The starting design is a 122-residue nanobody modelled against a winged helix-turn-helix domain-containing protein from Acinetobacter.

Target sequence: MDHSHIAAFQRFIAVIKAVANLPVATVKEVRNSAIPNLSCRQVQIYLKNLVETGYLRAVGNGSSEYRYYLTEQSKQLFNVTGEQS

Starting nanobody: QWQLVESGGGLVQAGGSLRLSCTASGFTFSNYFMGWYRQTAGNEREWVAAIYTGGSTYYADSVKGRFTISRDNAKNTVYLQMNSLKPEDTAVYYCAAKDAFFFNYYESDYYWGQGTPVTVSS

Predicted structure:
Amino acid sequence: MDHSHIAAFQRFIAVIKAVANLPVATVKEVRNSAIPNLSCRQVQIYLKNLVETGYLRAVGNGSSEYRYYLTEQSKQLFNVTGEQS
Amino acid sequence: QWQLVESGGGLVQAGGSLRLSCTASGFTFSNYFMGWYRQTAGNEREWVAAIYTGGSTYYADSVKGRFTISRDNAKNTVYLQMNSLKPEDTAVYYCAAKDAFFFNYYESDYYWGQGTPVTVSS
Repeated sequence: MDHSHIAAFQRFIAVIKAVANLPVATVKEVRNSAIPNLSCRQVQIYLKNLVETGYLRAVGNGSSEYRYYLTEQSKQLFNVTGEQS
Repeated sequence: QWQLVESGGGLVQAGGSLRLSCTASGFTFSNYFMGWYRQTAGNEREWVAAIYTGGSTYYADSVKGRFTISRDNAKNTVYLQMNSLKPEDTAVYYCAAKDAFFFNYYESDYYWGQGTPVTVSS
């Protein structure tokens, strides 16, 4: 079995979970919470892919840090009524 | 009905300090993430600082080392101590509350105060 695909899958899951639970999910805070061994640039790639595929949404502009939020699509990965349980 | 009331804003010279307060009512304060945001006219709202229910704190890079967020659950109050103020810190500062039970979907779902203006003159 190719473990590189499992590692990428685990990183995507960790990123989604961090966005769900952080009070403010910036690239730096997601990196520190989910995958601190990667650079912020590498974490941005995961975030960008999740935004492009509809699992996350980005809020911000060029003058401030982007903040990331869950979408309805990512909500279906978790229990709707038990977001913390 | 829930309420968030900010206070402590005003005019201050660069290099000075201000302490903002936000007093909450109508919800179980200790269950909420609390945060400070700021906005200048014609621009999107900018995140400043946040404090977890357990007391962990988070800061935007532009304020790190100068601003300190804290909370007093007995007084239902969150504070923002702003030191070494710069003209770039001039904005209306908003208190926000987010129920920690729910995942982060929309900022429009947060409870928002009406804001307290801060002006930093050079």

Every structure and change in binding here is a prediction, not a measurement. Residues are numbered sequentially along each chain, not by an antibody scheme.

The nanobody's CDR3 loop, from Phe103 to Glu107, lies across the target's Ala20, Arg57 and the stretch around Leu70. Its Phe33, Ala50, Tyr52 and Tyr58 gather around target Pro23, while framework Trp47 rests against target Val24, Thr26 and Arg67. Each round mutates the working design, the best-ranked nanobody so far.

Should Phe102Leu/Tyr105Leu bind worse than the start? Yes, it is predicted to. Binder Phe102 has no steady contact, but Tyr105 lies against target Leu70, Thr71 and Lys75. Losing that ring may be the cost, though the variant cannot be placed reliably.

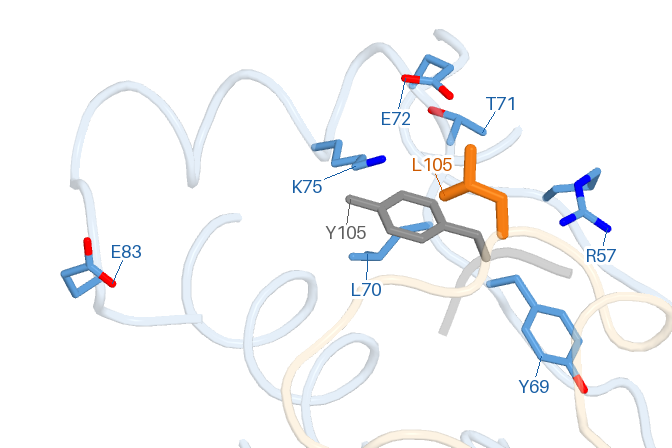
Tyr105Leu near target Leu70, Thr71 and Lys75, with the old side chain gray, the new one orange and target residues blue. In every panel, a dashed line is a polar contact in that particular model; the discussion ignores those that don't recur across predictions.

Does Ala100Tyr/Tyr106Glu gain or lose affinity? It loses predicted affinity. The mutations add bulk where binder Ala100 has no lasting contact and remove a ring resting on target Arg57. Glutamate might seem a good partner for arginine, but no dependable pose shows such a pairing.

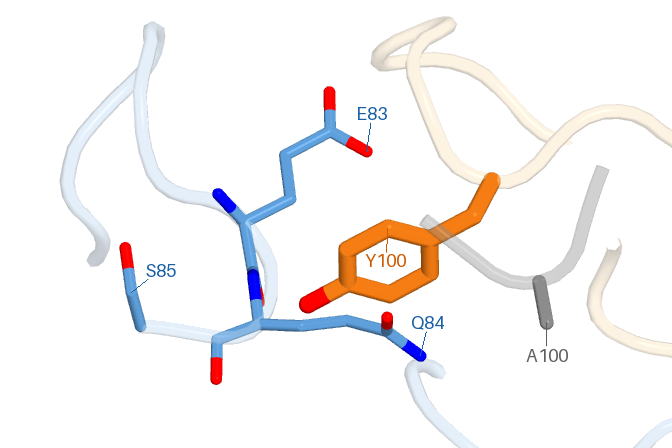
Ala100Tyr, overlaid on the earlier pose, near target Glu83, Gln84 and Ser85.

What does Ala50Leu/Tyr58Arg do to the interaction? It is expected to loosen it. Both original CDR2 residues touch target Pro23, and the tyrosine also meets Glu29. Crowding the proline or taking away its aromatic neighbour could hurt, but the new arrangement is uncertain.

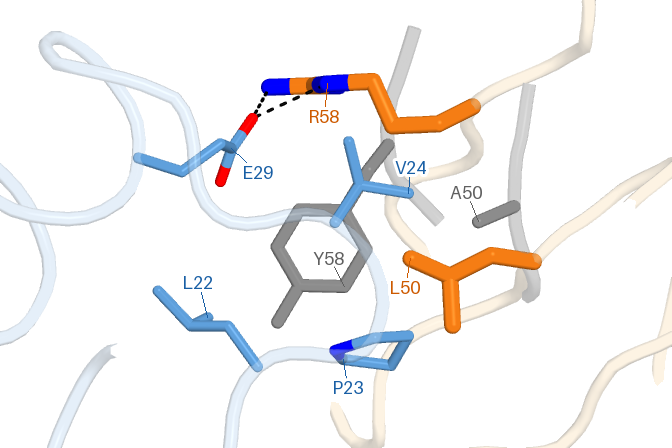
Ala50Leu/Tyr58Arg beside target Pro23, Val24 and Glu29.

Does Tyr105Pro/Glu107Lys make the binder less sticky? Yes, according to the prediction. Binder Tyr105 hydrogen-bonds through its backbone to target Arg57, while Glu107 forms a salt bridge with target Arg67 and a hydrogen bond with Tyr69. The variant's pose is unresolved, but proline constrains the backbone and lysine reverses the charge, so either could be responsible.

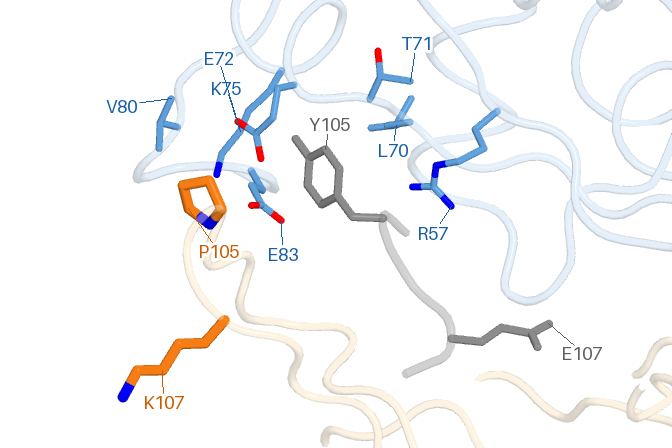
Tyr105Pro/Glu107Lys, overlaid on the earlier pose, with target Arg57, Leu70 and Lys75.

Does Tyr52Ser/Tyr105Met leave binding better or worse? Better, as computed, and this becomes the working design. Serine only grazes target Pro23, where tyrosine sat against it. Methionine keeps the contacts with target Arg57, Leu70 and Thr71 and trades Lys75 for Glu72. Binder Lys98 gains a hydrogen bond to target Leu22, while binder Asn104 loses contacts. None of this clearly explains the gain.

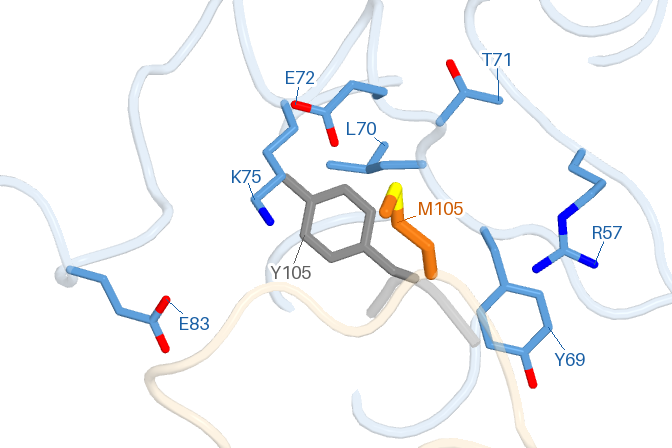
Tyr105Met among target Arg57, Leu70, Thr71 and Glu72.

Should Met105Tyr bind worse than the working design? No, it is predicted to bind far better, and it is carried forward. The ring again reaches target Lys75, and binder Asn104 picks up hydrogen bonds to the backbone of target Val19 and Ala20, suggesting a better-seated loop. Only Tyr52Ser now differs from the start, so serine probably drove the previous gain.

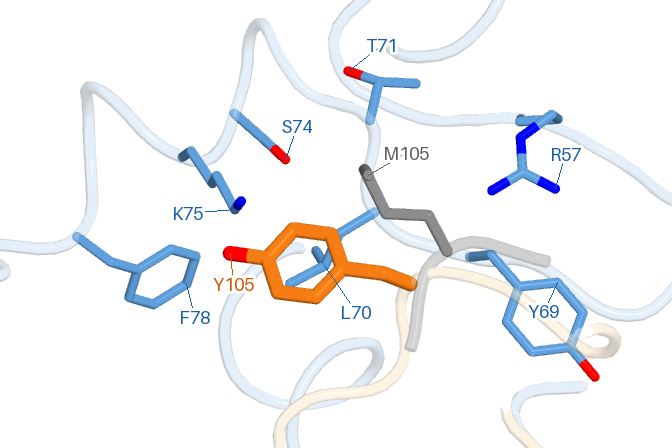
Met105Tyr beside target Leu70, Thr71 and Lys75.

Is affinity gained or lost with Tyr105Asp/Tyr110Arg? The predicted loss is large. Binder Tyr110 leans on and hydrogen-bonds to target Tyr69, while Tyr105 covers the neighbouring target Leu70. Two charged side chains may suit this patch poorly, though there is no trustworthy pose to check.

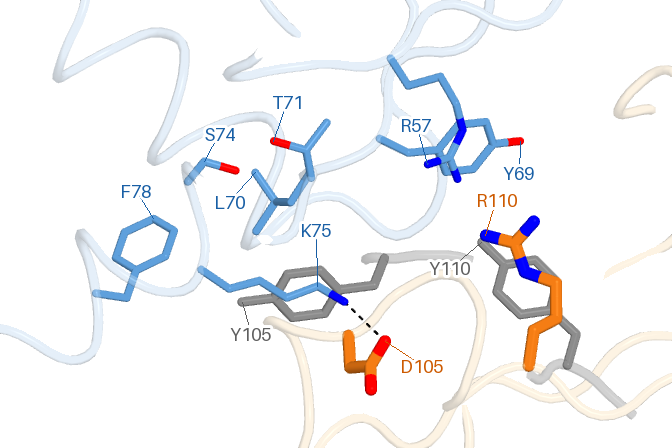
Tyr105Asp/Tyr110Arg with target Tyr69, Leu70 and Lys75.

How does Phe103Leu/Tyr105Ile affect the interaction? It loosens it greatly in the model. Leucine keeps phenylalanine's contacts with target Leu70 and Phe78 but leaves Ala20 and Asn21 for Lys75, and isoleucine exchanges target Thr71 for Glu72. Binder Asn104 also loses its bonds to target Val19 and Ala20. Being hydrophobic is apparently not enough for this pair.

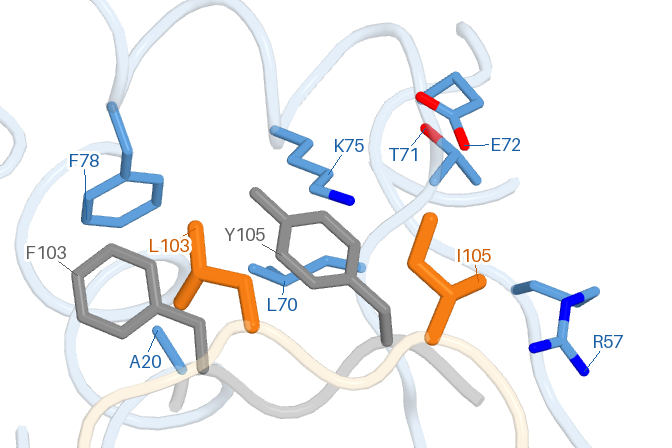
Phe103Leu/Tyr105Ile near target Ala20, Leu70, Lys75 and Phe78.

Is the binder less sticky with Phe103Ser? Yes, it is predicted to be far less so. Phenylalanine spans target Ala20, Asn21, Leu70 and Phe78, whereas serine merely brushes Ala20, Leu70 and Glu83, and the binder shifts. This single mutation suggests that the largely nonpolar patch needs a substantial side chain.

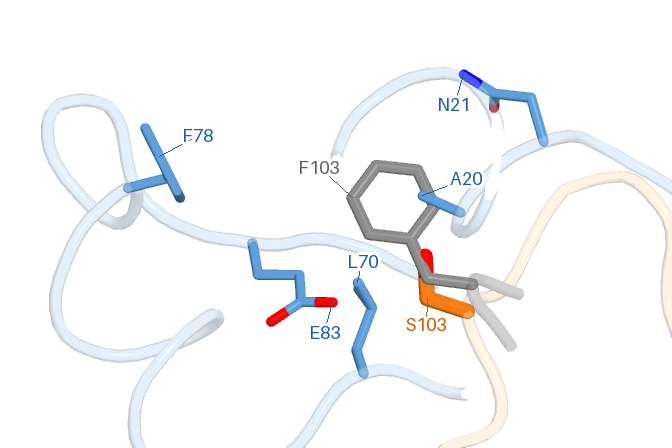
Phe103Ser among target Ala20, Asn21, Leu70 and Phe78.

Is binding better or worse with Tyr105Phe/Tyr106Thr? Far worse, by prediction. Without the hydroxyl, binder residue 105 touches target Glu72 instead of Lys75. Threonine hardly reaches target Arg57 and lacks the hydrogen bond that Tyr106 makes to target Glu72 in the working design. Either loss could matter.

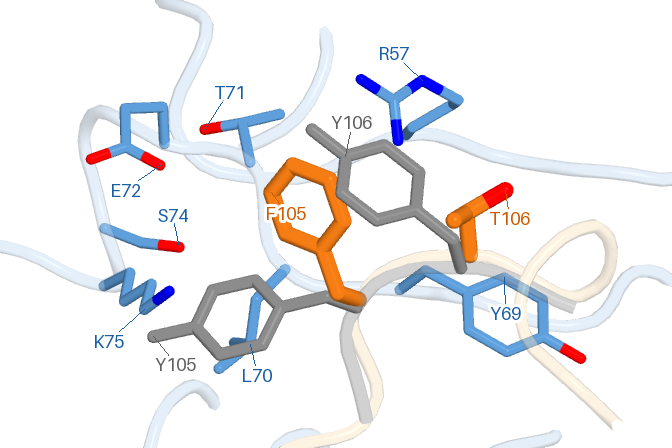
Tyr105Phe/Tyr106Thr with target Arg57, Glu72 and Lys75.

Should we expect weaker binding from Tyr58Phe/Tyr105Leu? Yes, computed binding is much weaker. Phenylalanine still meets target Pro23 and Glu29, and leucine keeps Tyr105's partners while adding target Glu72, so the direct contacts explain little. The cost may be indirect, since binder Asn104 lets go of its bonds to target Val19 and Ala20.

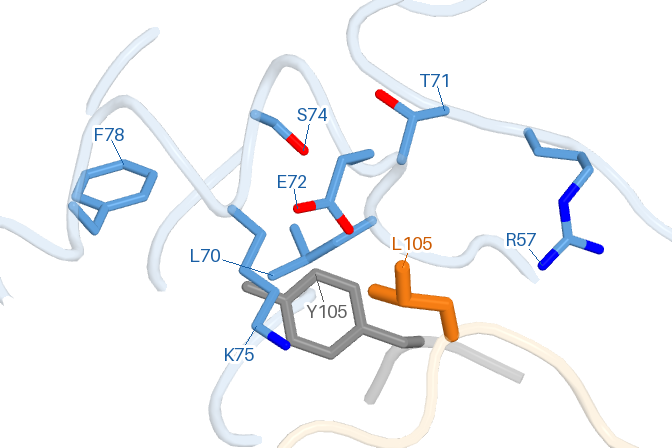
Tyr105Leu beside target Leu70, Thr71, Glu72 and Lys75.

Does Ser52Val/Asn104Met raise or lower affinity? It sharply lowers predicted affinity. Valine sits closer against target Pro23 than serine does. Methionine, however, only skims target Tyr69, giving up asparagine's hydrogen bonds to the target backbone at Val19, Ala20, Leu22 and Leu70. That lost network is the likelier cause.

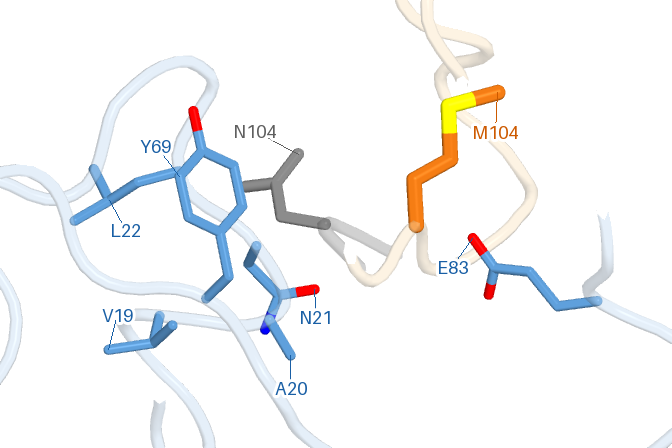
Asn104Met near target Val19, Ala20, Leu22 and Tyr69.

What happens to the interaction with Phe101Ser/Phe103Arg? It is predicted to tighten, and both mutations join the working design. Arginine gives up target Asn21 but still covers Ala20, Leu70 and Phe78. It also reaches the target's tail, touching Glu83 and hydrogen-bonding to the backbone of Gln84 and Ser85. Binder residue 101, previously without a steady partner, bonds through its backbone to target Ser85. Engaging the tail plausibly helps, though neither mutation can take sole credit.

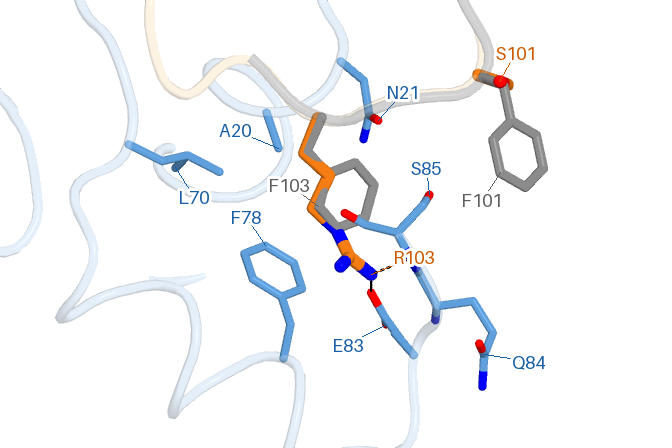
Phe101Ser/Phe103Arg with target Ala20, Phe78, Gln84 and Ser85.

Does Ser101Asn make the binder less sticky? No, it is modelled as about equally sticky, so serine stays. Both residues hydrogen-bond to target Ser85 through their own backbone, which may be why the swap matters little.

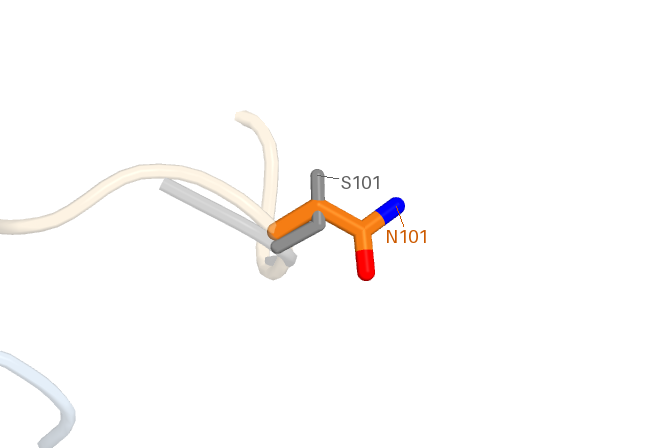
Ser101Asn, with no target residue close enough to be drawn.

Does Arg103Leu/Glu107Phe bind better or worse? Far worse, the prediction says. Leucine cannot make arginine's side-chain hydrogen bonds to the target's tail, and phenylalanine cannot replace the salt bridge to target Arg67. These are plausible costs, although the variant finds no convincing placement.

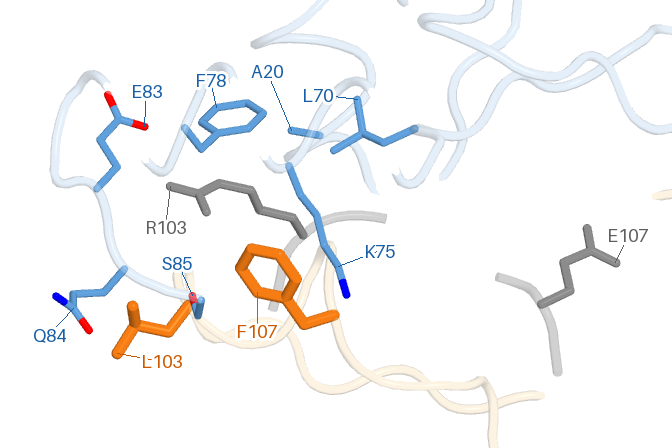
Arg103Leu/Glu107Phe, overlaid on the earlier pose, near target Leu70, Phe78 and Ser85.

Should Arg103Tyr/Tyr105Glu bind worse than the working design? Yes, it is expected to bind far worse. Tyrosine covers target Ala20, Leu70 and Phe78 but misses the tail. Glutamate gains a salt bridge with target Lys75, yet leaves Leu70 and Thr71 and sits near the like-charged Glu72. The new ion pair apparently cannot make up the difference.

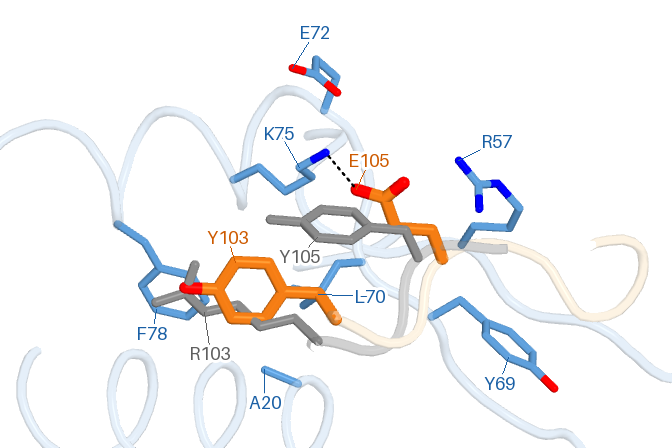
Arg103Tyr/Tyr105Glu among target Leu70, Glu72, Lys75 and Phe78.

Does Asn104Phe gain or lose affinity? It loses a great deal of predicted affinity. The ring settles against target Leu70, Ser74 and Lys75, and asparagine's hydrogen bonds to the target backbone disappear. As with methionine, nonpolar bulk seems a poor substitute for a small amide.

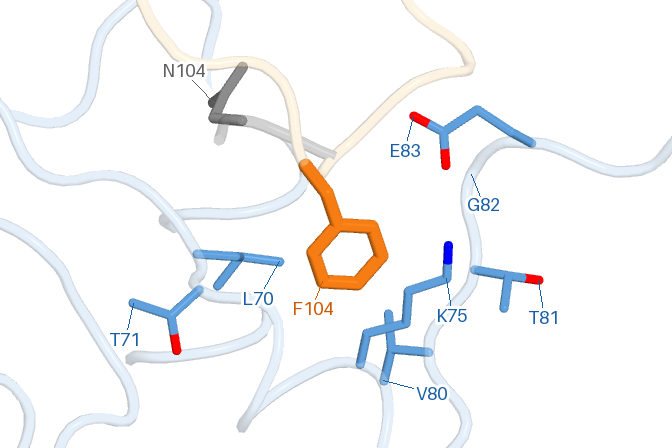
Asn104Phe, with the old binder overlaid on the new pose, near target Leu70, Thr71 and Lys75.

The top-ranked design in the series is Tyr52Ser/Phe101Ser/Phe103Arg, which has a confidently modelled interface and is predicted to bind far better than the start.

Final nanobody: QWQLVESGGGLVQAGGSLRLSCTASGFTFSNYFMGWYRQTAGNEREWVAAISTGGSTYYADSVKGRFTISRDNAKNTVYLQMNSLKPEDTAVYYCAAKDASFRNYYESDYYWGQGTPVTVSS

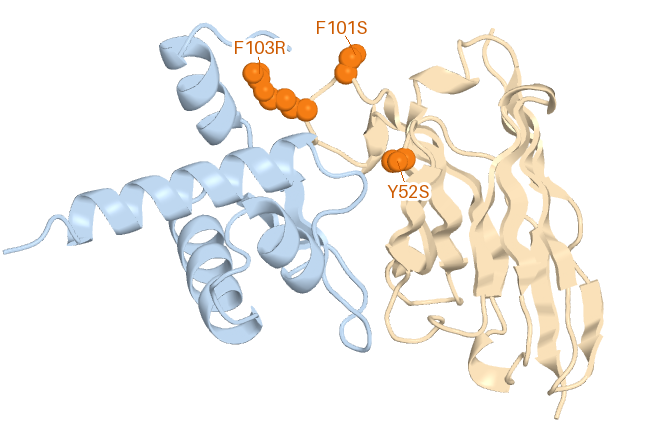
The final complex, with the target pale blue, the binder pale orange and side chains that differ from the start as orange spheres.

The predictions favor a binder whose CDR3 carries the interface. Position 103 wants a large side chain across target Ala20, Leu70 and Phe78, and arginine, which also reaches the tail, does best in combination with serine or asparagine at 101. Position 104 wants asparagine to hydrogen-bond to the target backbone, and 105 wants tyrosine against target Leu70, Thr71 and Lys75. In CDR2, serine is favored over tyrosine at 52, beside target Pro23.

On the weaker evidence of paired mutations, the predictions also favor keeping binder Tyr106, Glu107 and Tyr110 against target Arg57, Arg67 and Tyr69, respectively. They argue against a tiny side chain at 103, nonpolar bulk at 104, replacing the tyrosine at 105 and giving up the negative charge at 107.